# Side-chain recognition between a minibinder and GreA

The target is transcription elongation factor GreA.

Target sequence: MPANYITREGLGKLKNELEELKTTKRQEIAEKLQRSIAFGDLSENAEYQEAKEEQAFLEGRISELEDAVESAIIIDTNSNSHGVRVVSLGSKIVIEPTNPAGPKTTFIIVGSEEAAPSEGRISNASPIGMVLLGHKEGEMVSAKTPGGVRNYKILKIE

Starting minibinder sequence: SRAAELRELVRELREARRELRELARADRDDPRVRRRARRAIRRGRRLAREADVLAWFSDTGPFPYDMRFGPEMIKRLIAEIER

The predicted pose of the binder on its target:
Amino acid sequence: MPANYITREGLGKLKNELEELKTTKRQEIAEKLQRSIAFGDLSENAEYQEAKEEQAFLEGRISELEDAVESAIIIDTNSNSHGVRVVSLGSKIVIEPTNPAGPKTTFIIVGSEEAAPSEGRISNASPIGMVLLGHKEGEMVSAKTPGGVRNYKILKIE
Amino acid sequence: SRAAELRELVRELREARRELRELARADRDDPRVRRRARRAIRRGRRLAREADVLAWFSDTGPFPYDMRFGPEMIKRLIAEIER
């Protein structure tokens, strides 16, 4: 059972996105659908189908965000859980891709204003930061990355 | 700046998506359309990959939806054109 650990900053960003999607974006797509239907045969193809696809994408994202917000467990400080060190804000971690294998990488989990991915400082609110939050040394995490589903092993939490 | 880079990338994603949408509707038996489609696909793939990588390692500021939806739609449109 996955734990949905998140920082206060990360939760705030998820809530802001959720609100925008449920209000502004939902309305925009509804208007797009209505317009495409009004065109009749001219829009029975690509425009209508794209609007339907966008609606499905939007509603899927809304559902993901609602689930994440509802199940969120706040973890802001670099403290141990029951004497076990876990990835949190301020953690310096070493991870290793394992399938496919790749070089070890060191990240520091920081606030979004301090992020510099090219220098190894990743935002606690970024997708990779969120995947890592709350996990322990030796744990394997699976993530849907741009390159596909990848497995990483957390080698060290300093 | 990071914000300027994100804004420019969002703009480019929208342009690439719009062009791919036009080409998905066009008569691809026309050699000019086919050449344009190959170029648009290469551009779209590059932009989608850049956006996916950037979004993976950083938060996307004011553009979280665009940085998720844009790449996804570009990939779907390319698949439609190459079908």

All structures and binding effects described here are computed predictions, and none has been measured.

## 1. p.Arg2Phe

With p.Arg2Phe, the design ranks about level with the starting sequence, which remains the baseline. Binder Arg2, in helix 1, has no steady partner, whereas phenylalanine rests against target Pro117. Elsewhere, binder Arg25 leaves target Ala46, and binder Asp59 no longer sits near the like-charged target Glu9. These changes may offset one another or simply matter little.

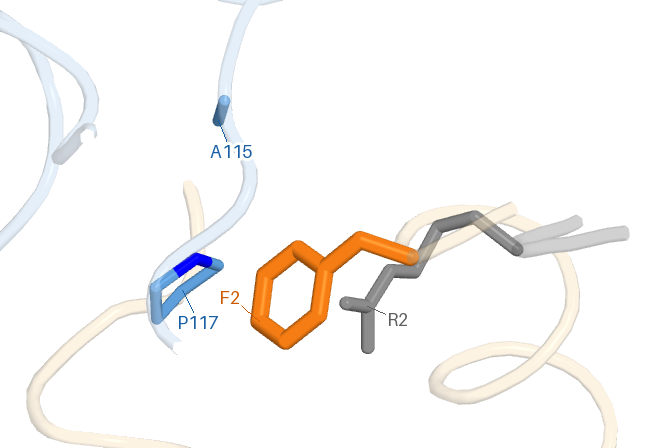
The p.Arg2Phe site, with the old side chain in gray, the new one in orange, and target Ala115 and Pro117 in blue. Here and below, any dashes link polar atoms that lie close in one sampled model; only those that persist from model to model count as bonds in the text.

## 2. p.Phe57Gln

Predicted affinity falls with p.Phe57Gln. In the baseline, binder Phe57 in helix 2 lies against target Phe107 and Pro117. The model cannot place the variant reliably, but a polar amide is probably a poor substitute for a ring on this nonpolar patch.

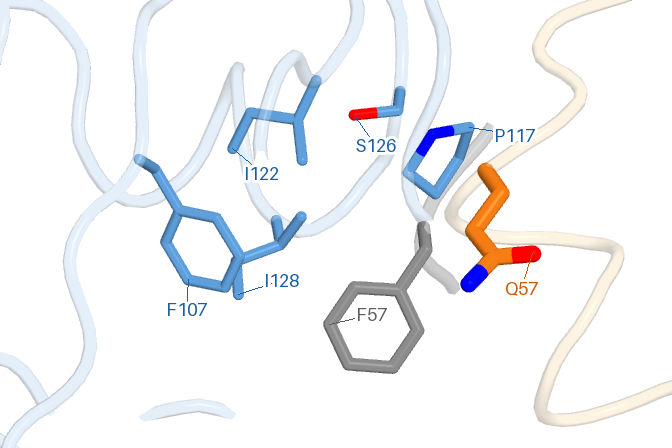
Mutation p.Phe57Gln laid onto the baseline pose, near target Phe107, Pro117 and Ile122.

## 3. p.Asp59Gly

The p.Asp59Gly design ranks far worse. Binder Asp59, in the loop after helix 2, forms a salt bridge with target Lys13, hydrogen-bonds to target Ser112 and touches target Ala125. Glycine removes the carboxylate and adds flexibility, either of which could explain why no dependable complex emerges.

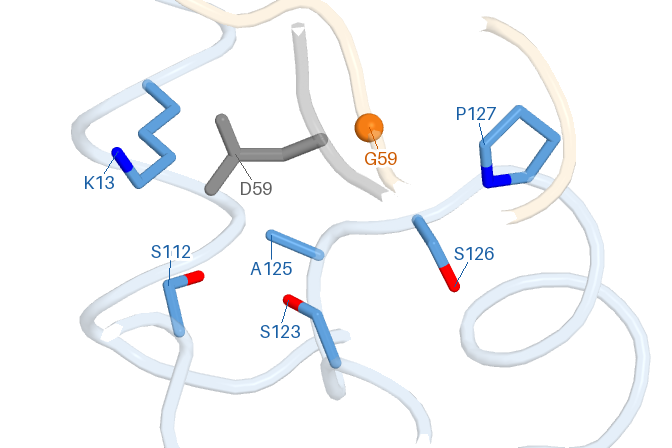
Mutation p.Asp59Gly laid onto the baseline pose, near target Lys13, Ser112 and Ala125.

## 4. p.Arg25Pro + p.Trp56His + p.Phe57Arg

This combination is much less likely to bind, by the model. In the baseline, binder Arg25 touches target Ala46, while binder Trp56 in helix 2 nestles among target Pro127, Ile128, Ala143, Thr145 and Pro146. The variant's placement is uncertain. Histidine offers less surface, arginine brings charge to the nonpolar patch at target Pro117, and proline may distort helix 1, but their effects cannot be separated.

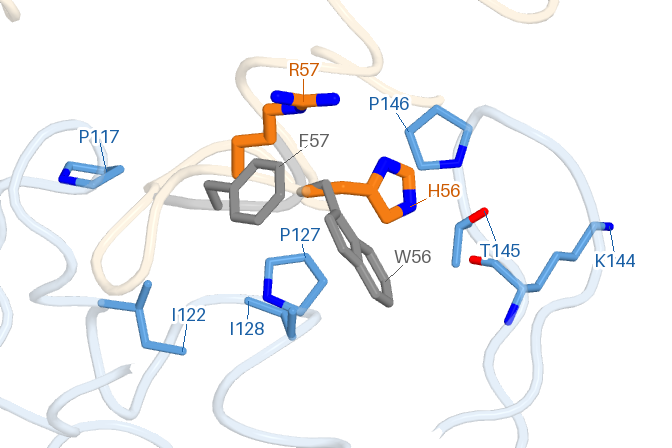
Mutations p.Trp56His + p.Phe57Arg laid onto the baseline pose, near target Pro117, Ile128 and Pro146.

## 5. p.Tyr65Asn

Mutation p.Tyr65Asn is predicted to be very harmful. Binder Tyr65, in helix 3, fits against target Leu21, Lys25, Phe57 and Leu58. Asparagine is probably too short and polar to cover this largely hydrophobic surface, and the model finds no convincing arrangement.

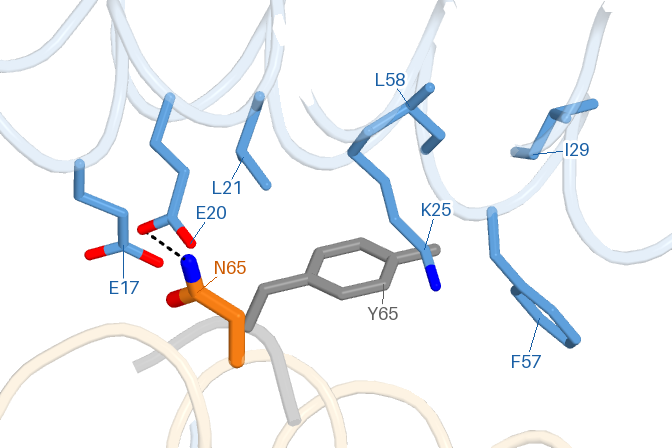
The p.Tyr65Asn site with target Leu21, Lys25, Phe57 and Leu58.

## 6. p.Asp52Phe + p.Arg68Val + p.Met73Thr

Predicted affinity falls sharply with these mutations. Originally, binder Asp52 meets target Pro146, binder Arg68 lies along target Phe57 and Arg61, and binder Met73 grazes target Glu53. The new contacts are unresolved. Valine removes a positive charge near target Arg61, but it and threonine are short, β-branched residues that may weaken helix 3. The bulky phenylalanine could also contribute.

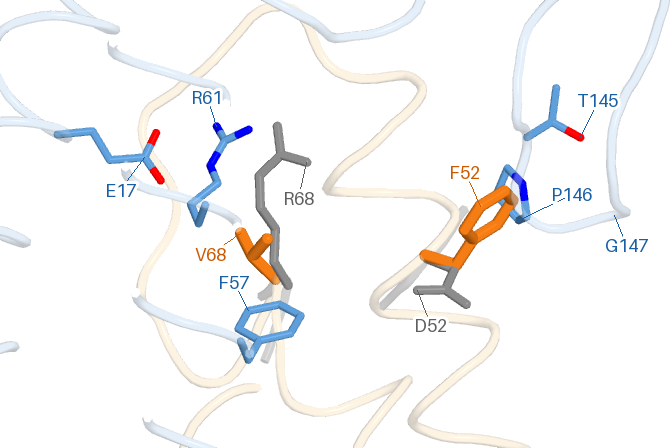
Mutations p.Asp52Phe + p.Arg68Val laid onto the baseline pose, near target Phe57, Arg61 and Pro146.

## 7. p.Ala55Leu + p.Trp56Tyr + p.Tyr65Phe

Together these mutations rank far worse. Leucine enlarges binder Ala55, which only brushes target Pro127. The other changes keep aromatic rings at the binder positions facing target Ile128 and Leu58, yet no reliable complex results. Keeping aromatic character is apparently not enough, although this design cannot show which mutation is responsible.

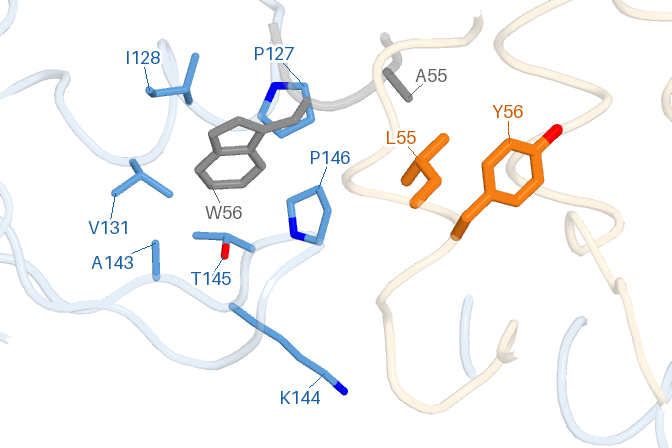
Mutations p.Ala55Leu + p.Trp56Tyr laid onto the baseline pose, near target Pro127, Ile128 and Pro146.

## 8. p.Ser58Leu

By the model, p.Ser58Leu makes binding less likely. Binder Ser58, a loop residue, only skims target Ser126 and Pro127, and the variant has no well-defined placement. The contacts do not explain the loss; the loop may need a small residue to hold its shape.

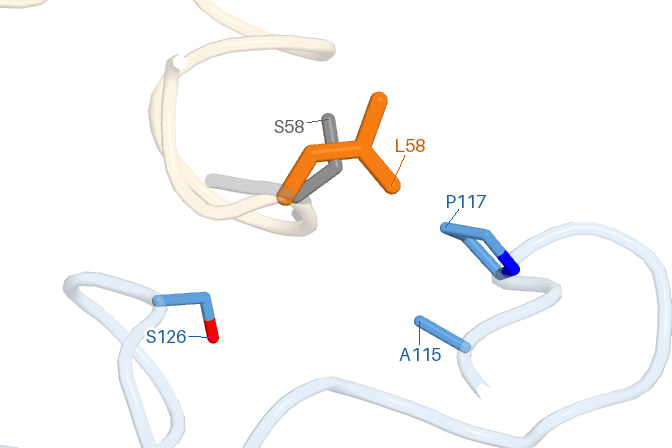
The p.Ser58Leu site with target Ala115, Pro117 and Ser126.

## 9. p.Trp56Tyr + p.Asp59Glu + p.Phe69Pro

A large fall in predicted affinity follows this set. Binder Phe69 normally presses against target Glu54 and Phe57; proline removes that ring and may kink helix 3. Glutamate lengthens the acid that pairs with target Lys13, and tyrosine shrinks the ring beside target Pro146. Without a trustworthy structure, each remains a possible cause.

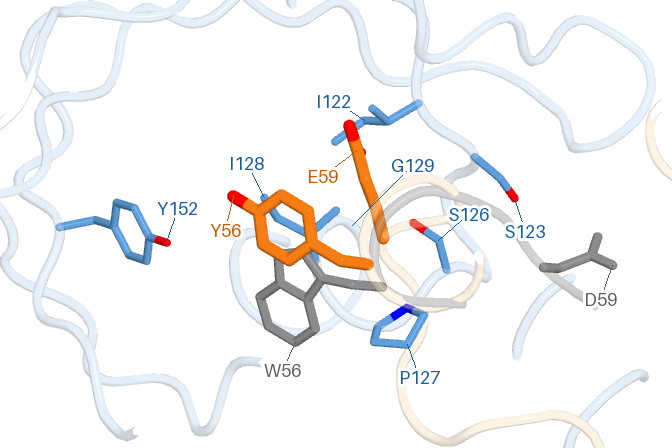
Mutations p.Trp56Tyr + p.Asp59Glu laid onto the baseline pose, near target Ser123, Pro127 and Ile128.

## 10. p.Asp52Glu + p.Ala55Leu + p.Trp56Lys

These helix 2 mutations are predicted to be strongly harmful as a group. The original residues face the region around target Pro127 and Pro146, and their replacements cannot be located with confidence. Charged lysine seems poorly suited to the nonpolar site of binder Trp56, though it is not tested alone.

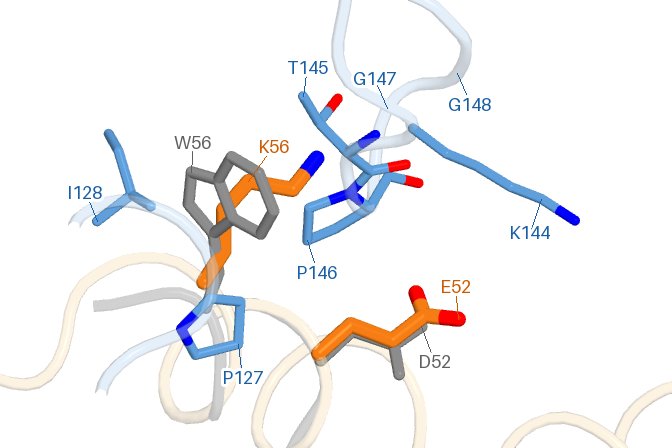
Mutations p.Asp52Glu + p.Trp56Lys laid onto the baseline pose, near target Pro127, Ile128 and Pro146.

## 11. p.Arg21Tyr + p.Tyr65Pro + p.Glu72Ile

This design also ranks far worse. In the baseline, binder Arg21 in helix 1 forms a salt bridge with target Glu50, and binder Glu72 leans on target Phe57. Tyrosine cannot keep that charge pair, while proline removes the ring beside target Leu21 and Leu58. Either could matter, as could the isoleucine, but the model settles on no clear geometry.

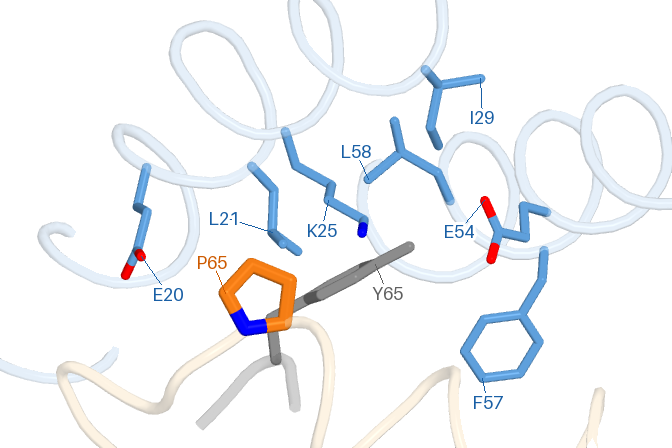
The p.Tyr65Pro site with target Leu21, Lys25, Phe57 and Leu58.

## 12. p.Trp56Tyr + p.Arg68Met + p.Glu72Trp

The model rates this combination less likely to bind. Binder Arg68 and Glu72 both touch target Phe57, and hydrophobic replacements might in principle suit that ring. Any such benefit may be outweighed by losing binder Trp56, but the complex is too uncertain to tell.

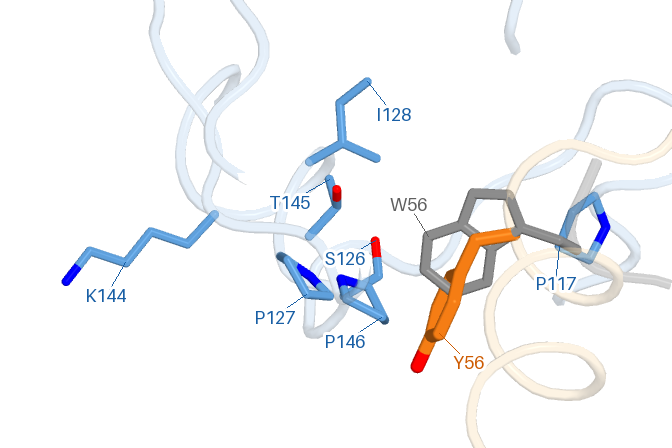
The p.Trp56Tyr site with target Pro127, Ile128, Thr145 and Pro146.

## 13. p.Trp56Ile + p.Asp59Met + p.Pro64His

Predicted affinity drops with this set, so the starting sequence is still the baseline. Isoleucine lacks the broad face of binder Trp56, and methionine cannot form a salt bridge with target Lys13. Histidine replaces binder Pro64, a rigid loop residue touching target Glu17. All are plausible costs, though no credible placement is available to distinguish them.

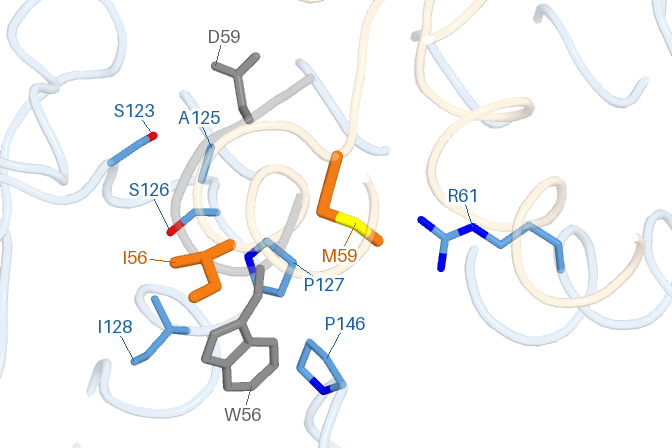
Mutations p.Trp56Ile + p.Asp59Met laid onto the baseline pose, near target Ala125, Pro127 and Ile128.

## 14. p.Tyr65Phe

On its own, p.Tyr65Phe ranks better and becomes the baseline. Binder Phe65 keeps the contacts with target Leu21, Lys25, Phe57 and Leu58 and also reaches target Glu54, although binder Arg21 loses its salt bridge to target Glu50. The site appears to favor the ring without its hydroxyl, which may be costly to bury. This suggests that the loss in design 7 involves its other mutations.

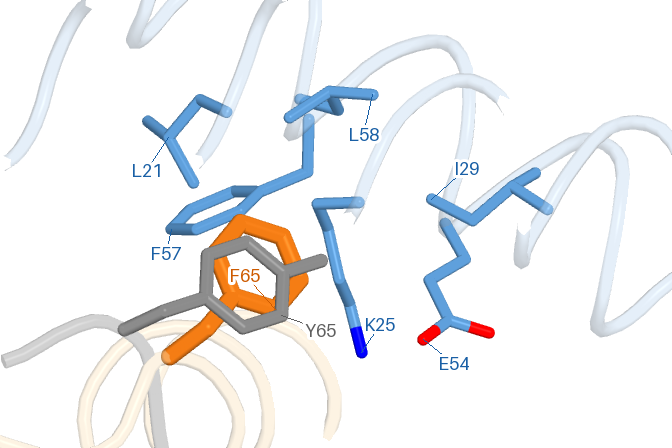
The p.Tyr65Phe site with target Leu21, Lys25, Glu54, Phe57 and Leu58.

## 15. p.Arg68Trp

Added to the new baseline, p.Arg68Trp is predicted to be severely harmful. Binder Arg68 lies against target Phe57 and Arg61 despite sharing the latter's charge, and the variant cannot be positioned reliably. A rigid indole may fit poorly where a flexible, charged chain is accommodated.

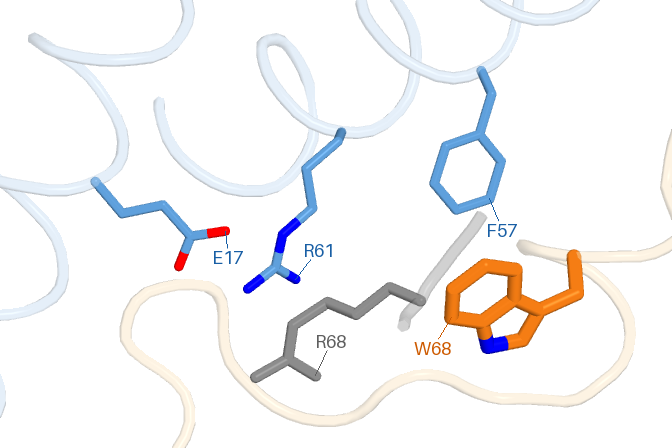
Mutation p.Arg68Trp laid onto the baseline pose, near target Glu17, Phe57 and Arg61.

## 16. p.Asp52Glu + p.Ala55Leu + p.Thr60Val

Predicted affinity rises greatly, and all these mutations join the baseline. Binder Glu52 keeps the contact with target Pro146, and binder Leu55 still only grazes target Pro127. In the loop, binder Thr60 has no steady partner, but valine settles among target Lys13, Leu14, Pro127 and Met130, with a main-chain hydrogen bond to target Ala125.

Exchanging a hydroxyl for a methyl plausibly lets the loop seat against this nonpolar surface, although no design isolates the valine. The other mutations also occur in design 10, which strengthens the suspicion against p.Trp56Lys there.

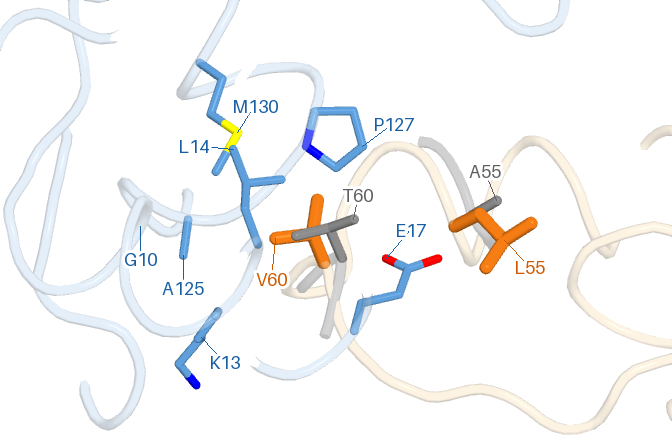
Mutations p.Ala55Leu + p.Thr60Val with target Lys13, Leu14, Ala125, Pro127 and Met130.

## 17. p.Glu52Gly + p.Val53Thr + p.Ser58Thr

This design ranks far worse and is not carried forward. Binder Glu52 and Val53 both rest on target Pro146, while binder Ser58 lightly touches target Ala125, Ser126 and Pro127. The new geometry is undetermined. Glycine may loosen helix 2, and the threonines add polarity at position 53 and branching at position 58.

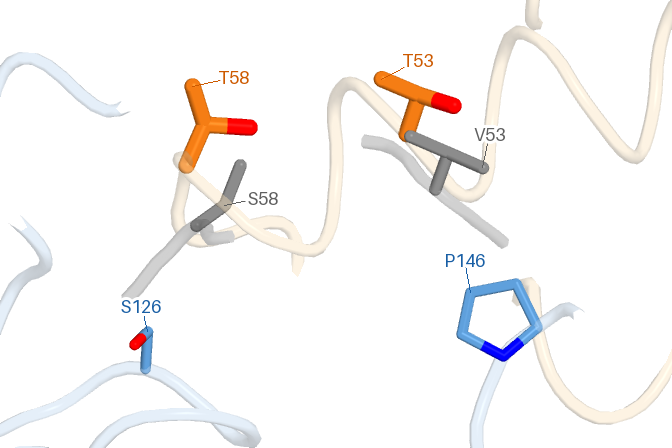
Mutations p.Val53Thr + p.Ser58Thr laid onto the baseline pose, near target Ser126 and Pro146.

## What GreA wants from a binder

Design 16 is the best overall, carrying p.Asp52Glu + p.Ala55Leu + p.Thr60Val + p.Tyr65Phe. It ranks far better than the start, and its interface is predicted with confidence.

Final sequence: SRAAELRELVRELREARRELRELARADRDDPRVRRRARRAIRRGRRLAREAEVLLWFSDVGPFPFDMRFGPEMIKRLIAEIER

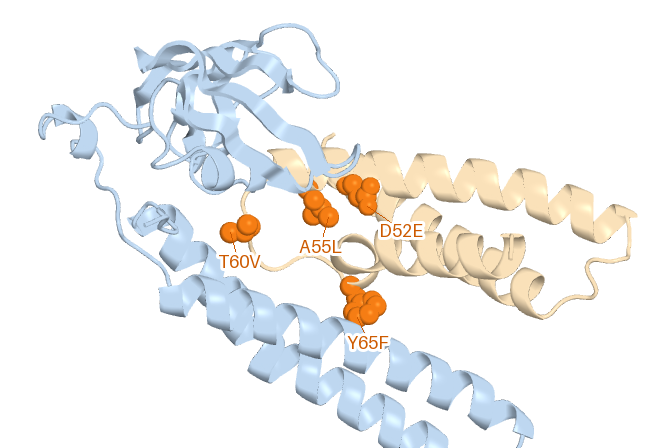
The final complex, with GreA in pale blue, the binder in pale orange, and side chains that differ from the start as orange spheres.

In helix 2, the predictions favor large aromatic residues: binder Trp56 among target Pro127, Ile128, Val131, Thr145 and Pro146, with a main-chain hydrogen bond to Ile128, and binder Phe57 against target Pro117, Ile122 and Ile128. In the binder's loop, they favor a small Ser58, an acidic Asp59 to engage target Lys13, Ser112 and Ser123, and probably a compact, nonpolar Val60 beside target Leu14 and Met130.

In helix 3, the preferred design uses hydrophobic Phe65, Phe69 and Met73 to cover the target helix around Glu54 and Phe57, with binder Phe65 now touching only target Glu54. Salt bridges complete the modelled interface, joining binder Arg17 and Arg21 to target Glu50, and binder Arg68 to target Glu17.

The predictions disfavor trading the rings at binder positions 57 and 65 for polar amides, or placing leucine at 58, glycine at 59 or tryptophan at 68. Replacing binder Trp56 and putting proline into the helices also look best avoided, though that evidence comes only from combined mutations.